A minibinder against the dehydratase FabZ

The target is bacterial 3-hydroxyacyl-[acyl-carrier-protein] dehydratase, FabZ.

Target sequence: MLDSAAIRRTIPHRAPFLLVDQILELEPSKRILGTRDVRMDDPWLSGHFPGFPVMPGVLIVEALAQTAAVLMMYDQDMPGKFPFFAGIDKARFRRPVVPGDRLHLELTVLKQRPGSSKLQGVARVGDDVAAQAEMLAVLRQAD

Starting binder sequence: SEIVRSLETFLKLMRDELAAEERGFRAAVANARSDEDREEIERQYARLRGIFEALIRMYEERLAASQ

Here is the predicted structure of the unmutated complex.
């Protein structure tokens, strides 16, 4: 659906902070599904469990937020404005995410208004839910 | 407002997780089996900390802009 180059044209995030690799499915104003391959050389891997690098939970949430931002830009493209993640509720982390995992990053629109969206986010590895949260994204003038 | 409260909630989550990472880093350094292992642990933590701090700073700026 959208490769990395298309994502970079849509949102301002760049390495090492760009956390979504591609978009597999996009249903305007309803739903988006992205992916992130977690790699051993990712610079944010946790080292406090020696021999067991993991993706920090807040970065899983940030990956969901960036995926939501792609949907919001698709739905509500406005010159000079960029979506930024303005909030999170009900964050839950269900299993560790490790190098070799492919995250599926699913956002479903719960409520949409001009310039803002509330979404349910679920990150999965295979059939396992790894993380979930409710998210608020808003369009604001870039700094 | 809802935006301010949500930003404060995510900032707290990020700060709490960074503190947990720092505790894990200190334990890993204390248990390092060689100077080479300790130096690698320190480099990994420095990269992670830098990313967390930059992300926290971005959200702090968004919170300030929302007040």
């Amino acid at each position: 659906m959208l490769d990395s180059a298309a994502i970079r044209r849509t949102i301002p995030h760049r390495a090492p902070f760009l956390l979504v690799d591609q978009i597999l499915e996009l249903e305007p104003s309803k739903r988006i599904l992205g992916t992130r391959d977690v790699r051993m050389d990712d610079p944010w891997l946790s080292g406090h469990f020696p021999g067991f690098p993991v993706m920090p939970g807040v970065l899983i949430v940030e990956a969901l937020a960036q995926t939501a931002a792609v949907l919001m830009m698709y739905d509500q493209d406005m010159p000079g404005k960029f979506p930024f993640f303005a909030g999170i509720d009900k964050a839950r982390f269900r299993r560790p995410v490790v190098p070799g995992d492919r995250l599926h990053l699913e956002l479903t629109v719960l409520k949409q208004r001009p310039g803002s969206s509330k979404l349910q986010g679920v990150a999965r590895v295979g059939d396992d839910v790894a993380a979930q949260a409710e998210m608020l994204a808003v369009l604001r003038q870039a700094d | 407002s809802e935006i301010v409260r949500s930003l404060e909630t995510f900032l707290k989550l990020m700060r709490d997780e960074l503190a947990a990472e720092e505790r894990g880093f200190r334990a890993a350094v204390a248990n390092a089996r060689s100077d080479e292992d300790r130096e690698e642990i320190e480099r990994q933590y420095a990269r992670l900390r830098g990313i967390f701090e930059a992300l926290i700073r971005m959200y702090e700026e968004r919170l300030a802009a929302s007040q």

All structures and binding effects here are model predictions, and experiments might show otherwise.

The first variant combines S6L and A20Q in the binder's first helix. Ser6 rests against target Gly87, and Ala20 grazes target His48. The pair is thought to leave the binder far less able to bind, and no reliable pose emerges. Either larger side chain could be responsible, so the starting design remains the template.

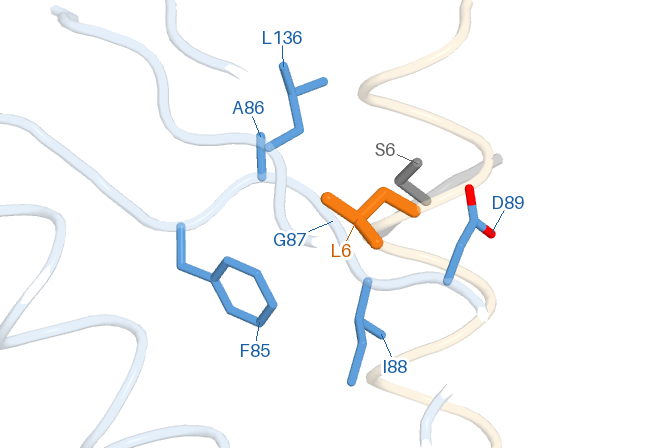
S6L near target Gly87, Ile88 and Leu136, with the variant laid onto the earlier pose, the old side chain gray, the new one orange and target residues blue. Dashes in these pictures mark polar contacts in a single prediction; the text goes by what most predictions agree on, which may be fewer bonds.

I51T and A54R lie in the second helix, where Ile51 contacts target Pro16, Phe17, Pro43 and Trp44, and Ala54 meets Phe17. For this binder, the combination is predicted to hinder binding. Its placement is uncertain, though both mutations bring polar groups to a nonpolar patch, which may be costly.

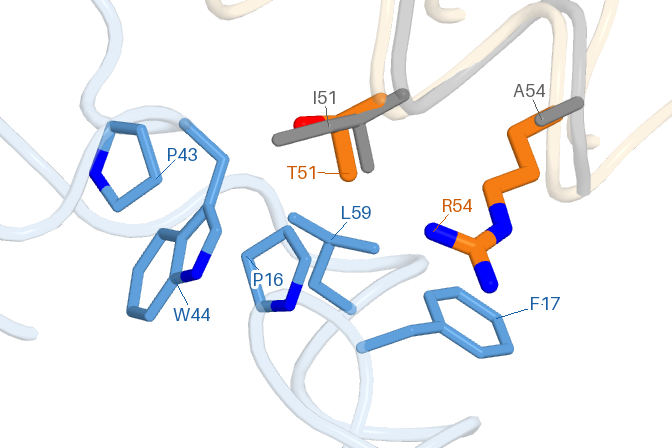
I51T and A54R beside target Pro16, Phe17, Pro43 and Trp44.

I51T is next paired with R62N, which replaces a second-helix arginine lying against target Phe84. With these in place, the target is modelled as engaged about as well as by the template. Thr51 loses the target prolines but keeps Phe17 and Trp44 and adds Leu59, while Asn62 still meets Phe84. Binder Leu48 gains a backbone hydrogen bond with target Pro43, and bonds to target Ala86 and Val58 disappear. Gains and losses may cancel, and the template stays.

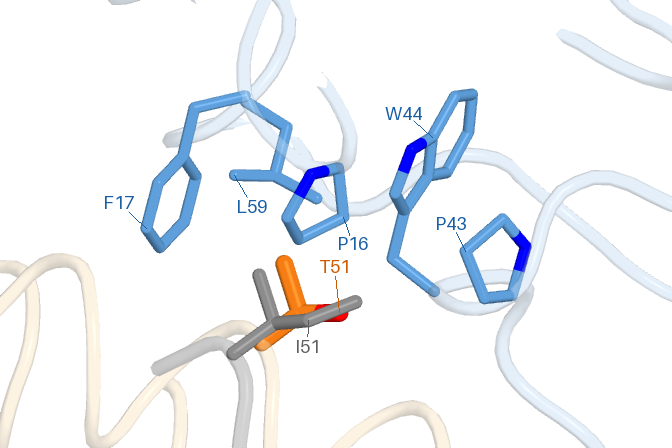
I51T among target Phe17, Pro43, Trp44 and Leu59.

F10I changes a first-helix phenylalanine seated against target Val61 and Ile88. This variant is expected to be much less able to bind, and it has no dependable pose. Isoleucine is also hydrophobic, but it is shorter and branches close to the backbone, so it probably cannot fill the space the ring occupies.

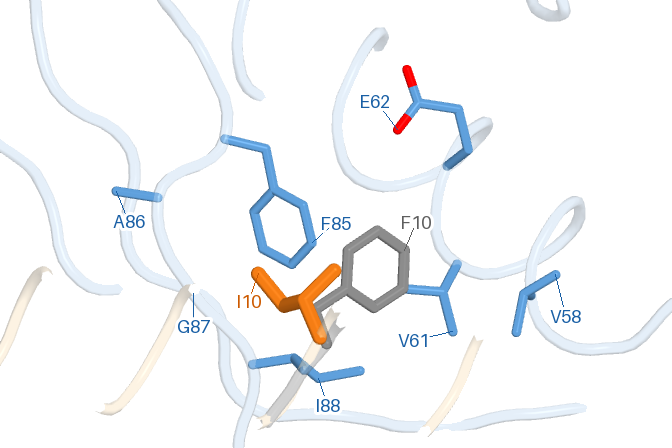
F10I laid onto the earlier pose, near target Val58, Val61 and Ile88.

S6L now appears alone, replacing the serine that lies against target Gly87. The mutation is predicted to hinder binding severely, leaving no credible pose, so it is harmful even without A20Q. Glycine has no side chain and lets a helix come close to the target's strand, and a bulky leucine may obstruct that approach.

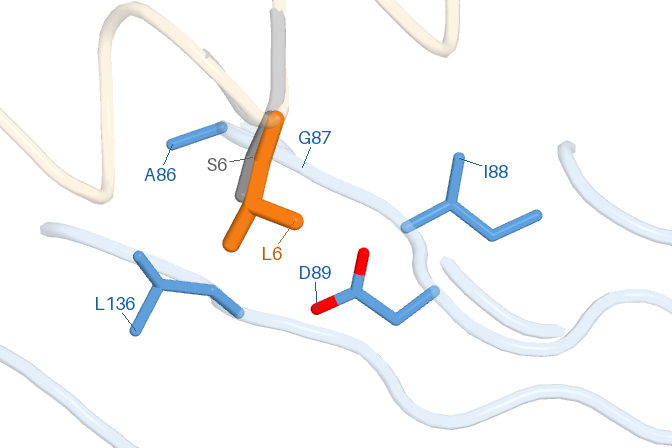
S6L laid onto the earlier pose, beside target Ala86, Gly87 and Ile88.

E17M and L48I alter one residue in each helix. Glu17 lies against target Pro56, Gly57 and Val58 and hydrogen-bonds to the backbone of the latter two, while Leu48 touches target Trp44 and Ser46. With both mutations, predicted engagement is far poorer than the template's, and the pose is unresolved. Methionine cannot reproduce the carboxylate's hydrogen bonds, a plausible cause, although L48I may contribute.

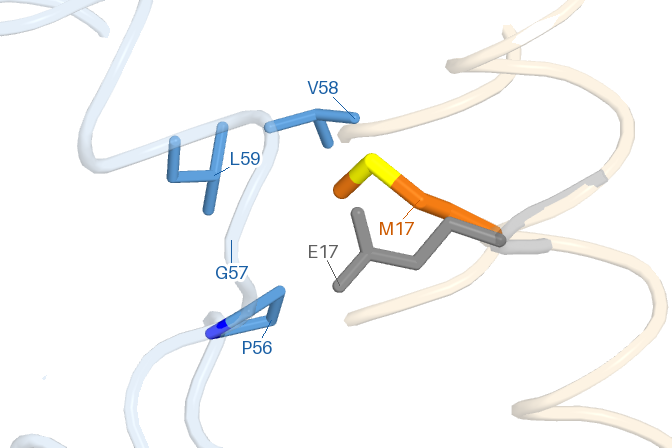
E17M laid onto the earlier pose, near target Pro56, Gly57 and Val58.

Another variant joins L48I with I51W. Leu48 and Ile51 both touch target Trp44, with Ile51 also covering Pro16, Phe17 and Pro43. The pair is thought to leave the binder much less able to bind, and no trustworthy pose is found. Tryptophan may be too large for this patch, or branching at position 48 may fit badly. The two effects cannot be separated.

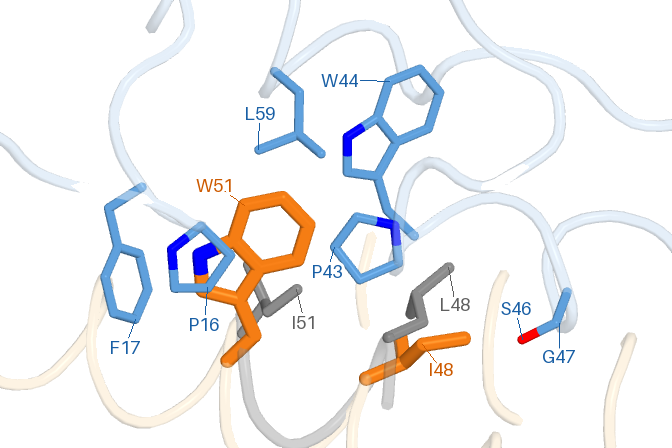
I51W and L48I near target Phe17, Pro43, Trp44 and Ser46.

I51T by itself replaces the isoleucine among the target's proline and aromatic rings. For this binder, it is computed to hinder binding, with an uncertain pose. A smaller, hydroxyl-bearing side chain probably covers the rings less well. The neutral result alongside R62N suggests that the cost can be offset.

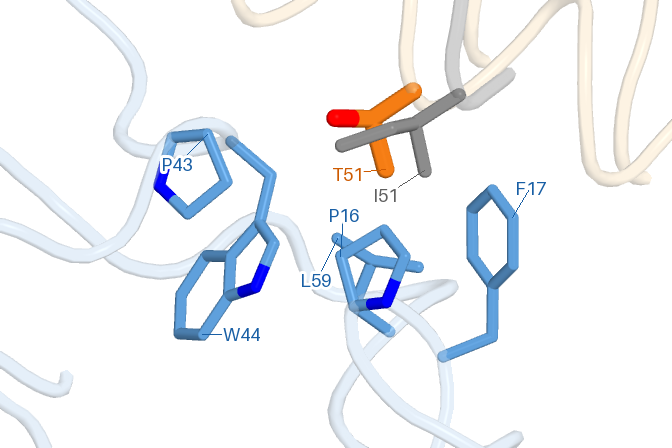
I51T beside target Pro16, Phe17, Pro43 and Trp44.

Q44R and A54R place arginines on the second helix, where Gln44 brushes target Pro43 and Gly47, and Ala54 meets target Phe17. With these in place, the target is predicted to be engaged better, and this variant becomes the template. Arg44 only skims Gly47 and Pro53, and Arg54 keeps the Phe17 contact. Target His48 now packs against binder Ala28 instead of Glu21. These modest shifts do not clearly explain the gain, and neither mutation can be credited alone.

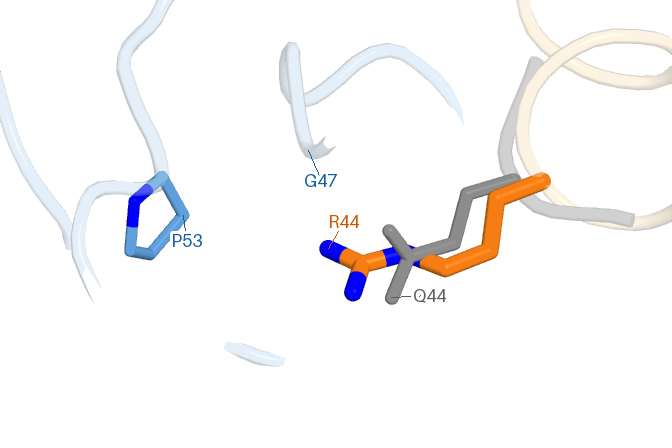
Q44R near target Gly47 and Pro53.

S6V and S66Q act at opposite ends of the binder. In the template, Ser6 touches target Gly87 and forms a backbone hydrogen bond with Ile88, while Ser66 hydrogen-bonds to target Arg140. The variant is expected to be far less able to bind and cannot be placed with confidence. Valine may crowd the strand, as leucine seems to, but disruption of the Arg140 bond could also matter.

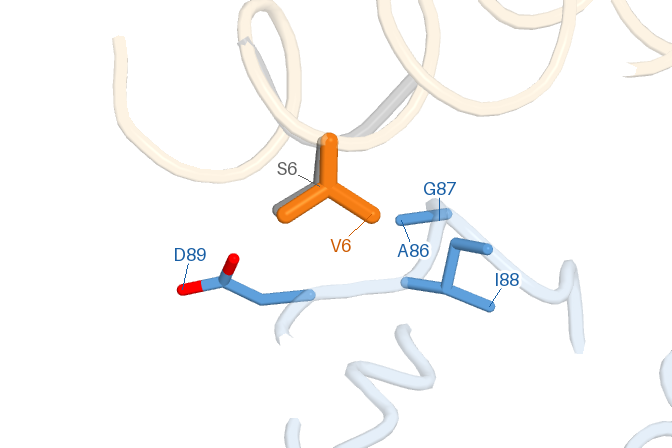
S6V laid onto the earlier pose, near target Gly87, Ile88 and Asp89.

T9N changes a first-helix threonine that makes only glancing contact with target Ile88. For this binder, the mutation is predicted to help binding, and it joins the template. Asn9 touches Ile88 just as lightly, so the contacts leave the improvement unexplained.

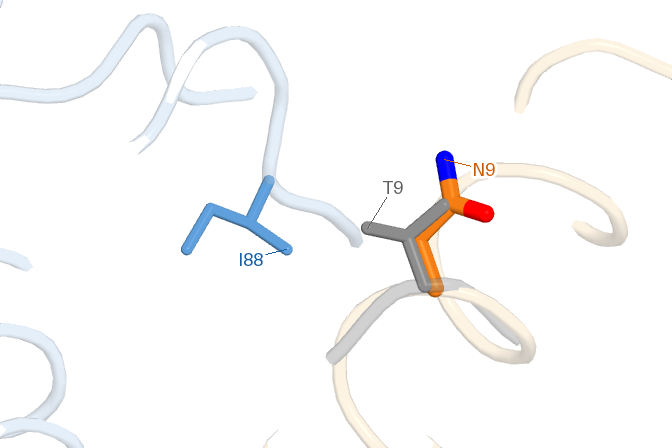
T9N beside target Ile88.

G50A adds a methyl group at a second-helix position with no persistent target contact. With it in place, computed engagement is about equal to the template's. Ala50 also stays clear of the target. Alanine generally favors a helix more than glycine does, but no benefit shows here, and Gly50 is retained.

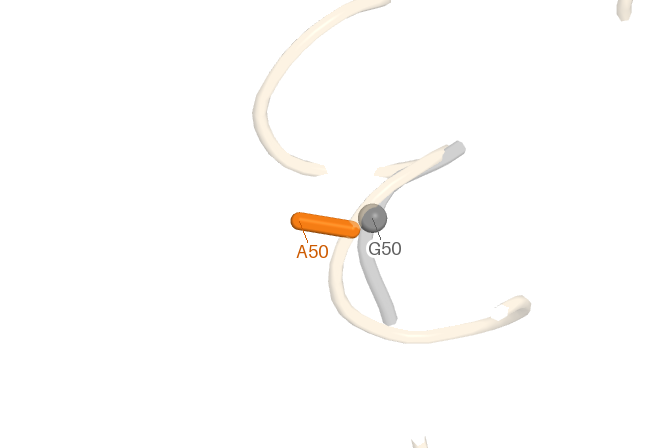
G50A, with no target residue near enough to be drawn.

S6L returns on the template carrying Asn9, where Ser6 still lies against target Gly87. It is thought to leave the binder far less able to bind. This time there is a pose to inspect: Leu6 reaches target Leu136 as well as Gly87, while binder Glu2 loses its contact with Leu136. The leucine seems to displace existing packing.

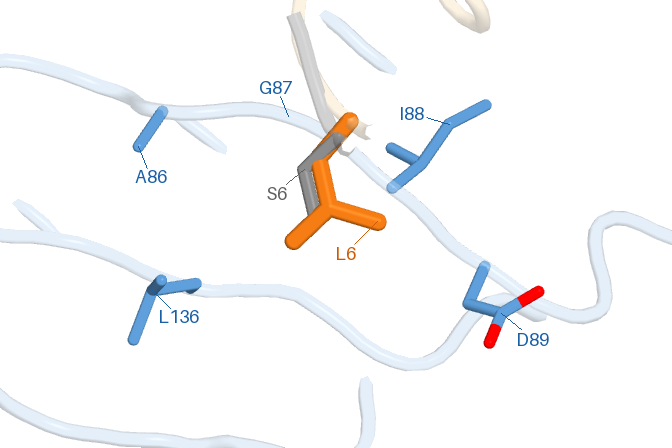
S6L near target Gly87, Ile88 and Leu136.

L7I changes a first-helix leucine that packs against target Ala86 and shares a backbone hydrogen bond with it. The mutation is predicted to help binding and is carried forward. Ile7 keeps both interactions and adds target Phe84. Nearby, binder Ser6 regains its backbone bond with target Ile88, and binder Asn9 now bonds to the Ile88 backbone too. The differently branched side chain probably seats the helix more snugly along the strand.

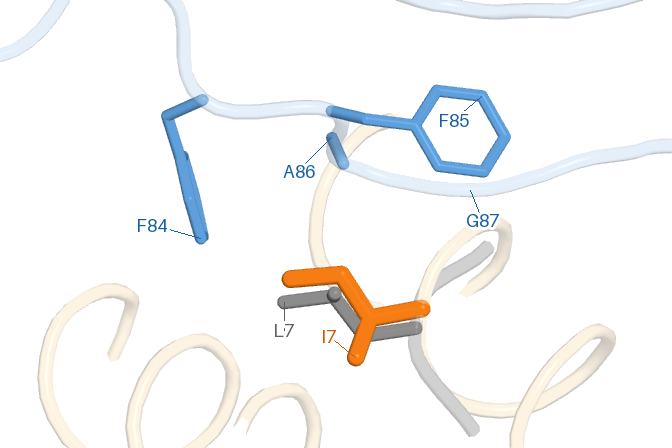
L7I beside target Phe84, Phe85, Ala86 and Gly87.

S6L and I51T are combined on this template. Ser6 touches target Gly87 and bonds to Ile88, and Ile51 contacts target Phe17, Pro43 and Trp44. With both mutations, modelled engagement is far worse. Leu6 keeps the backbone bond and spreads onto Ile88, Asp89 and Leu136, but binder Glu2 and Ile3 lose Leu136. Thr51 trades target Pro43 for Leu59. Each mutation is unfavorable alone on earlier templates, so both may contribute.

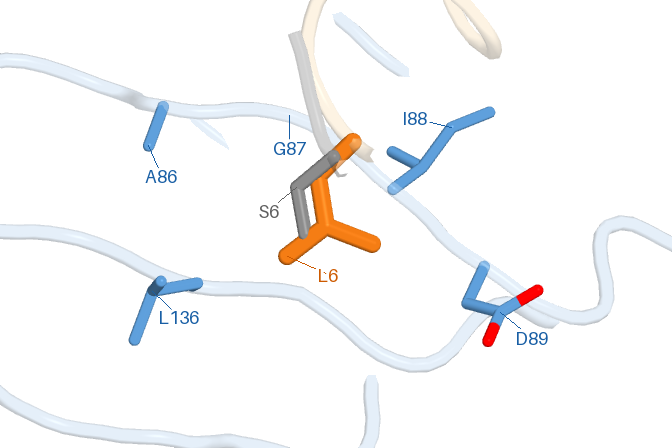
S6L near target Gly87, Ile88, Asp89 and Leu136.

S6L is then paired with D37N. Ser6 sits at target Gly87 and Ile88, whereas Asp37, in the second helix, has no lasting target contact. The variant is expected to be less able to bind. Asn37 stays off the target, and Leu6 reaches Asp89 and Leu136 but lacks the Ile88 bond. Binder Glu2 and Ile3 again lose Leu136, and binder Ala28 leaves target His48. The leucine is the likelier cause.

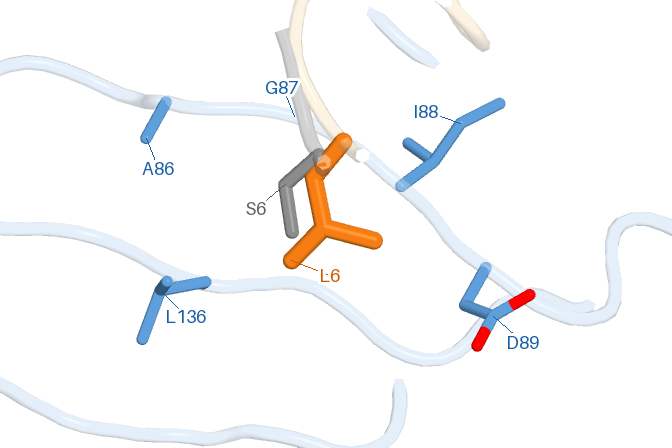
S6L beside target Ala86, Gly87, Asp89 and Leu136.

S6L alone on the same template replaces the serine that touches target Gly87 and bonds to Ile88. For this binder, it is predicted to hinder binding. The backbone bond survives, and Leu6 adds packing on Ile88, Asp89 and Leu136, yet binder Glu2 and Ile3 again give up Leu136. Broader contact by one side chain apparently does not make up for unsettling its neighbors.

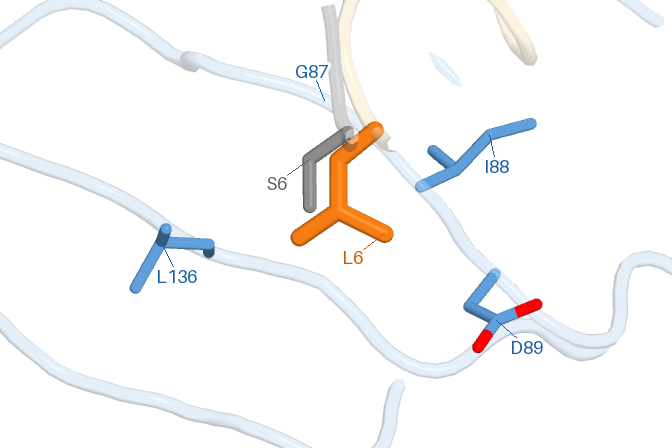
S6L among target Gly87, Ile88, Asp89 and Leu136.

L13Q changes a first-helix leucine resting on target Val58 and Phe93. With it in place, predicted engagement is worse than the template's. Gln13 touches the same residues, but binder Ser6 and Asn9 lose their bonds to the target's Ile88 backbone, and binder Ala28 loses target His48. A polar amide probably suits this hydrophobic surface poorly and may shift the helix, so Leu13 stays.

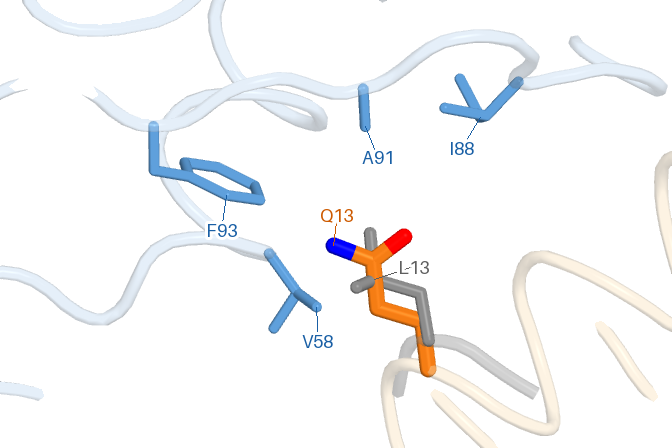
L13Q near target Val58, Ile88, Ala91 and Phe93.

The best design carries L7I, T9N, Q44R and A54R. It is predicted to bind far better than the starting design, and its interface is modelled with confidence.

Final binder sequence: SEIVRSIENFLKLMRDELAAEERGFRAAVANARSDEDREEIERRYARLRGIFERLIRMYEERLAASQ

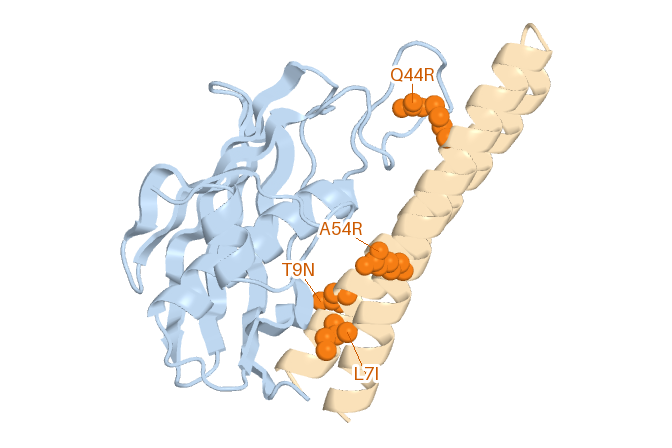
The whole final complex, with the target pale blue, the binder pale orange and side chains that differ from the start as orange spheres.

The predictions favor a first helix lying close along the target strand from Phe84 to Ile88. On the binder, this means a small serine at position 6 opposite target Gly87, isoleucine at 7 against Phe84 and Ala86, and asparagine at 9 within reach of the Ile88 backbone. They also favor the aromatic Phe10 against target Val58, Val61 and Ile88, and the nonpolar Leu13 against target Val58 and Phe93. Binder Glu17 supplies hydrogen bonds to the backbone of target Gly57 and Val58, though its contribution is not isolated.

On the second helix, the predictions favor a medium-sized hydrophobic residue such as Ile51 against target Phe17, Pro43 and Trp44, with arginines at 44 and 54 supported only as a pair. Binder Glu21 bonding to target Ser46 and His48, and binder Tyr59 bonding to target Glu62, are present in both the starting and final models but untested. The changes to avoid, on these predictions, are added bulk at position 6, loss of the ring at 10, and polar replacements at 13 or, in most settings, 51.